# Mutating a nanobody against a bacterial lysozyme

The target is a bacterial lysozyme, or possibly one domain of it. The site spans several helices and adjoining loops, mixing nonpolar side chains with charged and polar ones.

Target sequence: MVQPMPQKVYDAVVSFAFNVGTGNACSSTLVKLLNQRRWADACHQLPRWVYVKGVFNQGLDNRRAREMAWCLKGA

Starting nanobody: EVQLLESGGGLVQPGGSLRLSCAASGFTNDVKWMSWVRQAPGKGPEWVSGIHDSADLIYYADSVKGRFTISRDNSKNTLYLQMNSLRAEDTAVYYCARPPPNPYSDDLLYRGQGTLVTVSS

The predicted pose of the binder on its target:
């Protein structure tokens, strides 16, 4: 049986994809890891997504930290 | 350029303790999340613990909860892992890691050279 995506992982990924855009999300290493059912590895990709035009953004960092904490509870 | 240097590994008996250190240099203020990752012989990498500086968040893998403690000293740019009640299955190379800076690269993590922990009777 293929293991389904944990609900908390799913919720965190949806929040991420909505925030960065589906195009960026779909091409990411995060989604590649989800396709391999590597949930915890995928969760650990979230902290990379903290830049706007190459400049660190504290608001994004705060959002990624919340998403990651939720993600890891399900992984 | 960010450099991560792990130390504190060694040979220890089951039930023993070790404290790992990671000296980080070349830090920028955008490296908020730091982690410990381990790789046992013949196995893939395993996330052990992580700490986020400004959000006051700490993560532990279920396999180490209650035995390992992560901490960070920002005045020394140093990450620590206190490992208590060590077991044979904790034997691995332990890496200090940060998120890779480019979100579009295929890299899983940015890490140092690692420090070997061997737990054996």
């Amino acid at each position: 049986m293929v293991q389904p995506m944990p609900q908390k992982v799913y919720d965190a990924v949806v929040s991420f994809a909505f925030n960065v855009g589906t195009g960026n999300a779909c091409s990411s290493t995060l989604v590649k890891l989800l396709n391999q059912r590597r949930w915890a590895d995928a969760c650990h990709q979230l902290p990379r997504w903290v830049y706007v035009k190459g400049v660190f953004n504290q608001g994004l960092d705060n959002r990624r930290a919340r998403e990651m904490a939720w993600c890891l509870k399900g992984a | 350029e960010v450099q991560l240097l792990e130390s504190g590994g060694g040979l220890v008996q089951p039930g023993g303790s070790l404290r790992l250190s990671c000296a980080a240099s070349g830090f920028t203020n955008d490296v908020k999340w730091m982690s410990w990752v381990r790789q046992a012989p013949g196995k893939g990498p395993e996330w052990v613990s992580g700490i986020h500086d400004s959000a006051d968040l700490i993560y532990y893998a279920d396999s180490v909860k209650g035995r390992f403690t992560i901490s960070r000293d920002n005045s020394k740019n140093t990450l620590y892992l206190q490992m208590n009640s060590l077991r044979a299955e904790d034997t691995a190379v332990y890496y200090c890691a940060r998120p890779p800076p480019n979100p579009y690269s295929d890299d899983l993590l940015y890490r140092g050279q690692g420090t070997l922990v061997t737990v054996s009777s």

Every structure and binding outcome here is a computed prediction, and nothing is measured. Residues are numbered sequentially along each chain, not by an antibody scheme. Each mutant is built on and compared with the parent, the best design so far. All mutations are in the nanobody.

## D30S and K32S

What happens when two charged CDR1 residues become serines?

The mutant ranks about the same, and the parent stays. D30 hydrogen-bonds to target Y51 and rests against it and target F56, whereas S30 keeps only the F56 contact. K32S trades packing on target F56 and D61 for a hydrogen bond to D61. Either these contacts matter little or the changes offset each other.

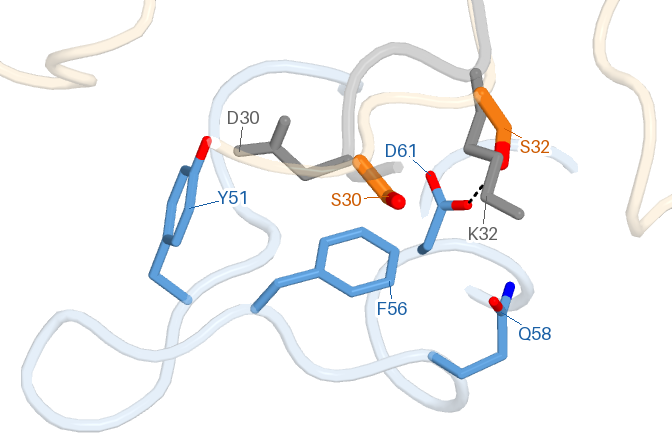
D30S and K32S beside target Y51, F56 and D61, with old side chains gray, new ones orange and target residues blue. Each close-up shows one of several predicted models, with close polar atoms joined by dashes; the description keeps to bonds found in a majority of the models.

## P100S and L108M

How does CDR3 fare with serine at 100 and methionine at 108?

It ranks better, and both mutations carry forward. S100 keeps proline's backbone hydrogen bond to target R48 and adds one through its hydroxyl. L108 touches target L33 and makes a backbone hydrogen bond to target Q45, while M108 lies against target T29, Q45 and R48. A polar partner for the arginine and a flexible nonpolar neighbor may both help.

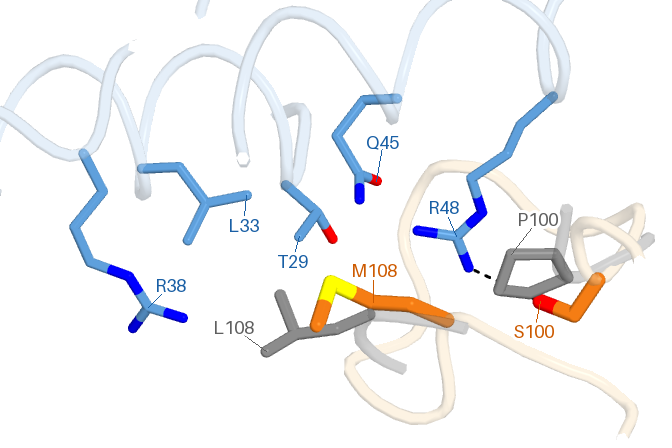
P100S and L108M with target T29, L33, Q45 and R48.

## N102P and S105M

What if two small polar CDR3 residues become proline and methionine?

This mutant ranks far worse and is dropped. In the parent, the backbones of N102 and S105 hydrogen-bond to target R48, and that of S105 also to target T29. The mutant cannot be placed reliably, so its contacts are unknown. Proline's restricted backbone or methionine's bulk may distort the loop.

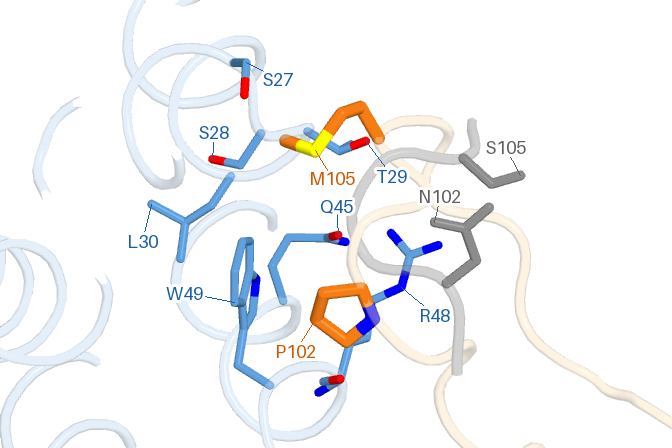
N102P and S105M laid onto the parent's pose, near target T29, R48 and W49.

## W33Y and H52W

How does changing the aromatic rings at CDR1 position 33 and CDR2 position 52 affect the design?

The result ranks better and becomes the parent. Y33 covers target P47 and M68, as W33 does. W52 retains histidine's hydrogen bond to target D61 and also spreads across target P47, D61, R64, A65 and M68. Its larger ring offers a broad nonpolar face alongside a hydrogen-bond donor, a plausible source of the gain, although Y33 may contribute.

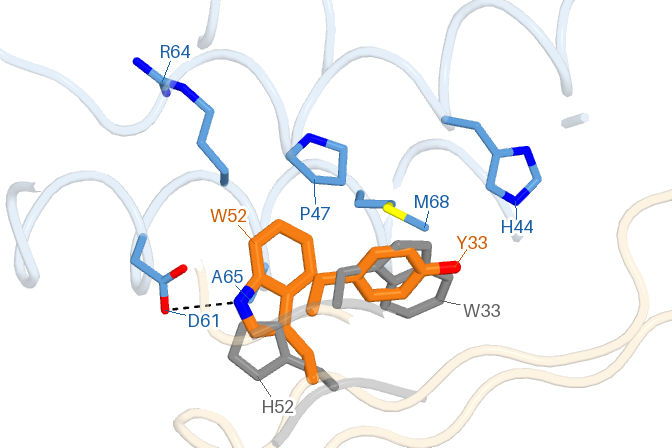
W33Y and H52W among target P47, D61, R64, A65 and M68.

## N102D and L109D

What comes of adding two aspartates to CDR3?

The design ranks worse, so neither is kept. D102 preserves the backbone hydrogen bond to target R48, and D109 forms a salt bridge with that arginine where leucine has no lasting contact. However, binder S100 loses its side-chain bond to R48, and binder D106 its salt bridge to target K32. The added charge may disturb an existing polar network.

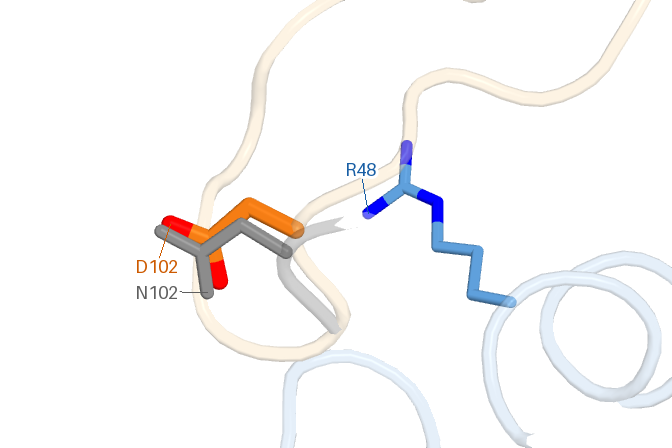
N102D beside target R48.

## D53S and Y59F

Where does a mutant land that removes a charge and a ring hydroxyl from CDR2?

It ranks better, and both mutations join the parent. Y59 hydrogen-bonds to the backbone of target A65 and touches target A69 and L72. F59 gives up the bond but adds target M68, suggesting that this nonpolar patch suits a plain ring. Position 53 has no persistent target contact before or after, so contacts cannot explain any part it plays.

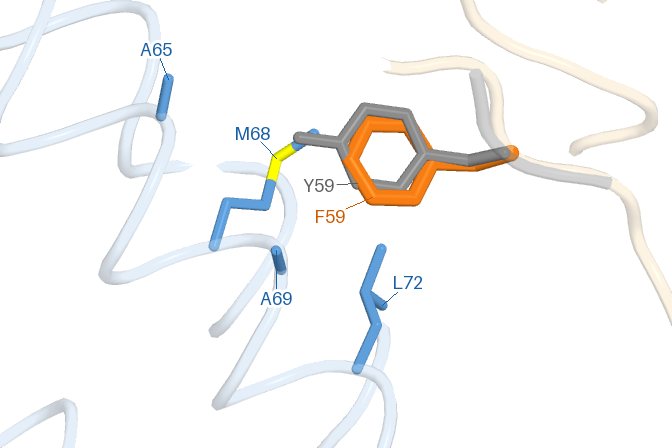
Y59F with target A65, M68, A69 and L72.

## Y104P and D107G

What do proline at 104 and glycine at 107 do in CDR3?

Together they rank far worse, and the parent stands. Y104 lies against target S27, S28 and W49, but P104 only grazes W49. G107 loses aspartate's backbone hydrogen bond to target R48. The nanobody also shifts, and its W52 loses the bond to target D61, so a change in loop shape may be felt across the interface.

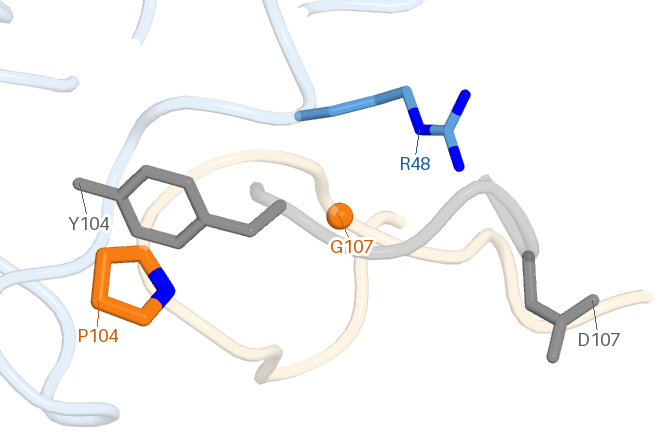
Y104P and D107G near target R48, with the parent laid onto the new pose.

## W52L and A55L

How do leucines at CDR2 positions 52 and 55 compare with the parent's residues?

They rank far worse and are discarded. Of tryptophan's broad footprint, L52 retains only target A65, and its side chain cannot hydrogen-bond to target D61. L55 reaches target N62, where alanine merely brushes target A65. Nonpolar character alone seems insufficient at 52.

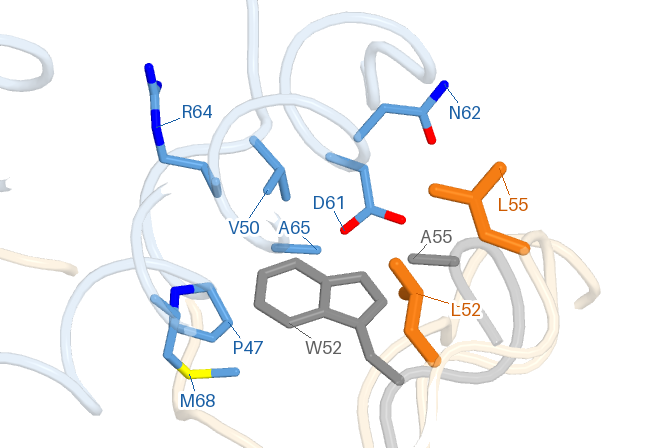
W52L and A55L among target P47, D61, N62, A65 and M68.

## L57I and D106G

What follows from isoleucine at 57 in CDR2 and glycine at 106 in CDR3?

The ranking is far worse, leaving the parent in place. Either residue at 57 rests on target A65. G106 forfeits the salt bridge to target K32 and scarcely reaches target T29, while binder W52 loses its bond to target D61. The missing charge or a looser loop could be responsible, though isoleucine's different branching cannot be excluded.

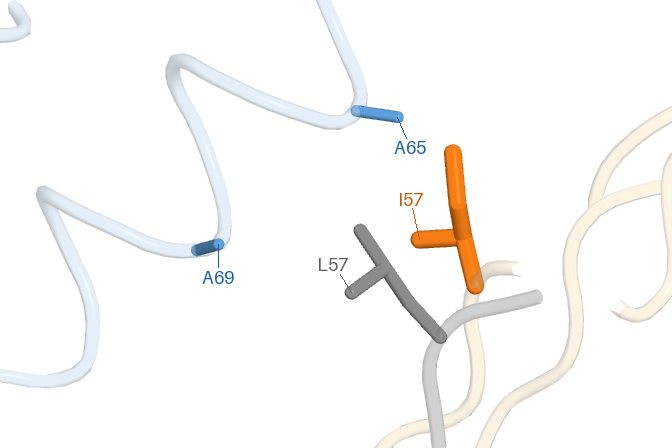
L57I beside target A65 and A69.

## W52H and M108L

What if positions 52 and 108 return to their starting residues?

The mutant ranks far worse, so W52 and M108 stay. H52 still hydrogen-bonds to target D61, but its packing shrinks to target A65. M108 sits against target T29, L33 and Q45, whereas L108 makes only glancing contacts. Since the D61 bond survives, lost packing at one or both positions is the likely cost.

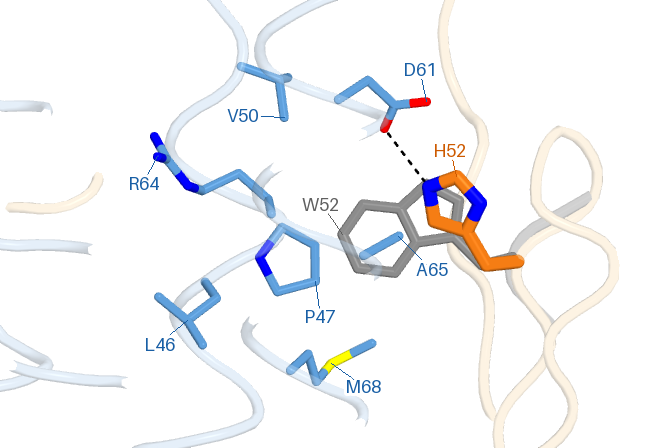
W52H with target P47, D61, R64, A65 and M68.

## W52D and P101W

How does the design respond to aspartate at 52 in CDR2 and tryptophan at 101 in CDR3?

It ranks far worse and is set aside. D52 hardly reaches target A65, loses tryptophan's other contacts and brings a negative charge near target D61. W101 contacts target Y51, just as proline does. New hydrogen bonds from binder S53 to target Q58 and D61 apparently cannot compensate.

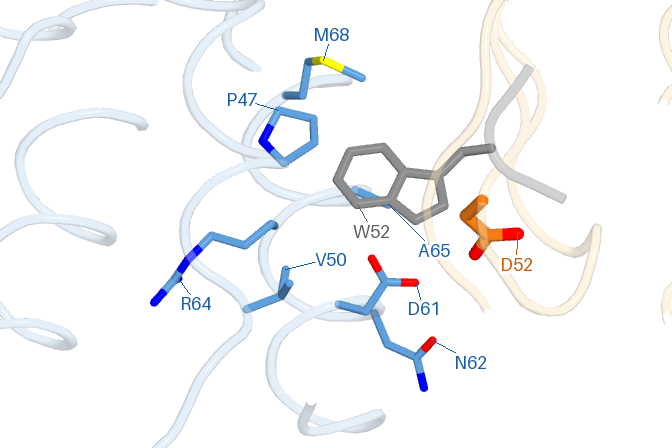
W52D amid target P47, D61, R64, A65 and M68.

## D30S and M108P

What is the effect of pairing serine at 30 in CDR1 with proline at 108 in CDR3?

The pair ranks worse and is not retained. S30 touches target F56, as D30 does. P108 loses methionine's packing on target T29 and L33 and only skims target Q45 and R48, while binder S100 loses its side-chain bond to R48. These changes point toward the short, rigid proline without isolating it.

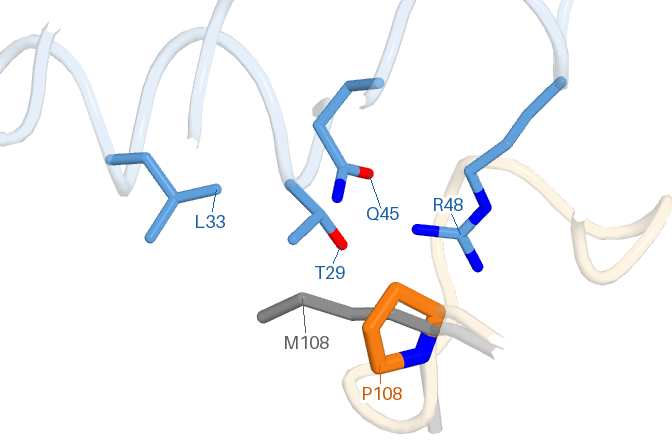
M108P near target T29, L33, Q45 and R48.

## Y33W and W52H

How do the original rings at 33 and 52 perform in the current parent?

They rank far worse, and Y33 and W52 remain. Both rings at 33 meet target P47 and M68. H52 again keeps the bond to target D61 but packs only against target A65. Binder F59 also exchanges target M68 and A69 for target H44, which suggests that these aromatic residues fit as a group.

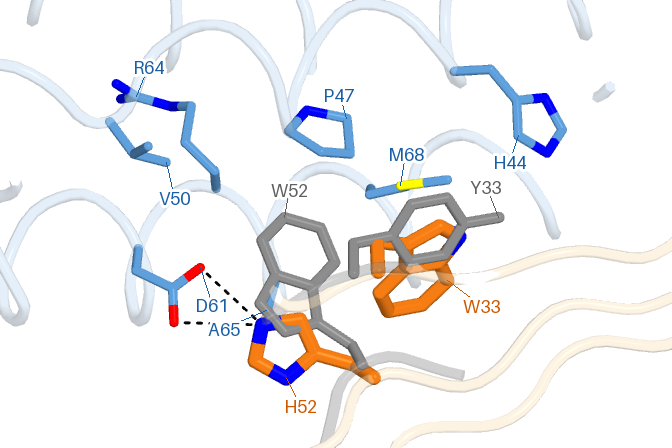
Y33W and W52H with target H44, P47, D61, A65 and M68.

## Y33N and P99R

What happens with asparagine at 33 in CDR1 and arginine at 99 in CDR3?

This combination ranks far worse and goes no further. In the parent, Y33 and P99 both lean on target P47, and Y33 also on target M68. No dependable pose emerges for the mutant, so any explanation is tentative. Asparagine removes an aromatic surface, and arginine may put bulk and positive charge too near target R48.

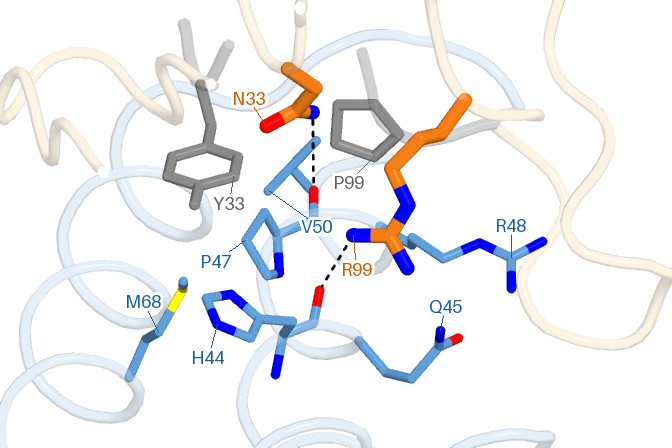
Y33N and P99R with target P47, R48 and M68.

## P101L and Y104F

Where does CDR3 stand with leucine at 101 and phenylalanine at 104?

It ranks worse, and the parent is unchanged. L101 keeps proline's contact with target Y51. F104 keeps tyrosine's contacts with target S27, S28 and W49 and adds target N24. Binder K32 stops touching target D61, but the contacts offer no clear explanation for the decline.

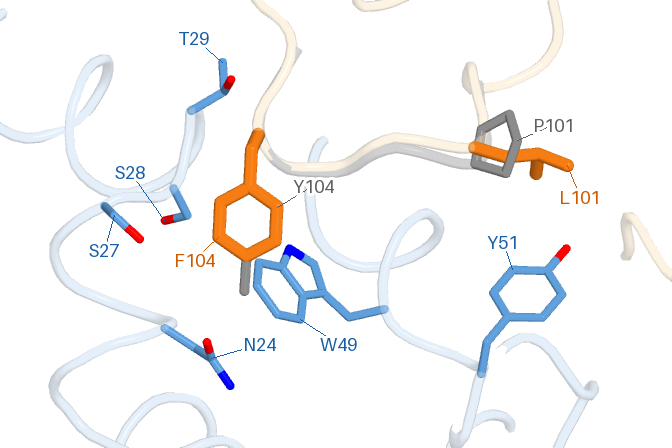
P101L and Y104F near target N24, S27, S28, W49 and Y51.

## K32S and M108P

How does proline at 108 fare alongside serine at 32 in CDR1?

The mutant ranks far worse, and neither mutation is adopted. S32 still touches target F56 and replaces packing on target D61 with a hydrogen bond, while binder W52 loses its own bond to D61. P108 again gives up methionine's packing, and binder S100 its side-chain bond to target R48. Disturbing both regions at once may explain the size of the drop.

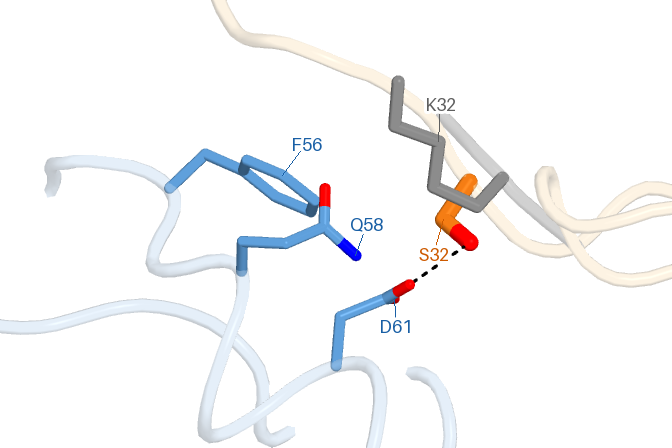
K32S beside target F56, Q58 and D61.

## P100S, L108M, W33Y, H52W, D53S and Y59F together

The best design overall carries these six mutations. It ranks far better than the starting nanobody, and its interface is predicted with confidence.

Final sequence: EVQLLESGGGLVQPGGSLRLSCAASGFTNDVKYMSWVRQAPGKGPEWVSGIWSSADLIFYADSVKGRFTISRDNSKNTLYLQMNSLRAEDTAVYYCARPSPNPYSDDMLYRGQGTLVTVSS

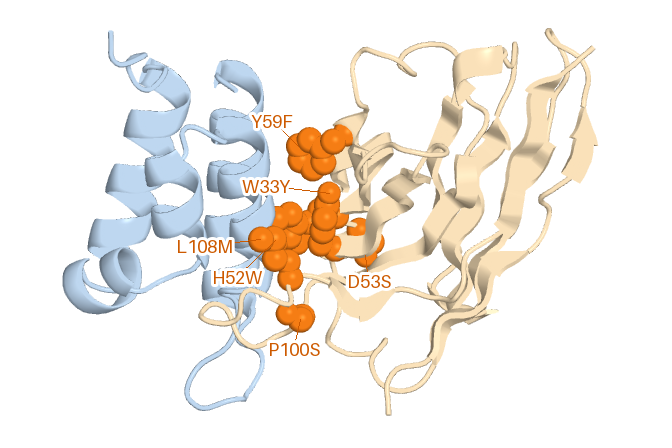
The final complex, with the target pale blue, the nanobody pale orange and side chains that differ from the start as orange spheres.

## What this target wants from a binder

Because the mutations come in pairs, preferences at single positions are inferences. The predictions most consistently favor tryptophan at binder position 52, covering the surface around target P47, A65 and M68 while hydrogen-bonding to target D61. Every mutant that replaces it, whether with histidine, leucine or aspartate, ranks far worse. Nearby, they favor aromatic Y33 and compact P99 against target P47, and nonpolar F59 against target M68, A69 and L72.

In CDR3, the predictions favor a backbone shaped to hydrogen-bond with target R48 and T29. Its preferred side chains are a small hydroxyl at 100 for target R48, tyrosine at 104 against target W49, an acid at 106 for target K32, and flexible methionine at 108 against target T29, L33 and Q45.

The predictions disfavor mutants with proline at 102, 104 or 108, glycine at 106 or 107, or aspartates at 102 and 109. A new hydrogen bond or salt bridge is not expected to strengthen binding when it comes at the expense of the aromatic packing or the CDR3 network.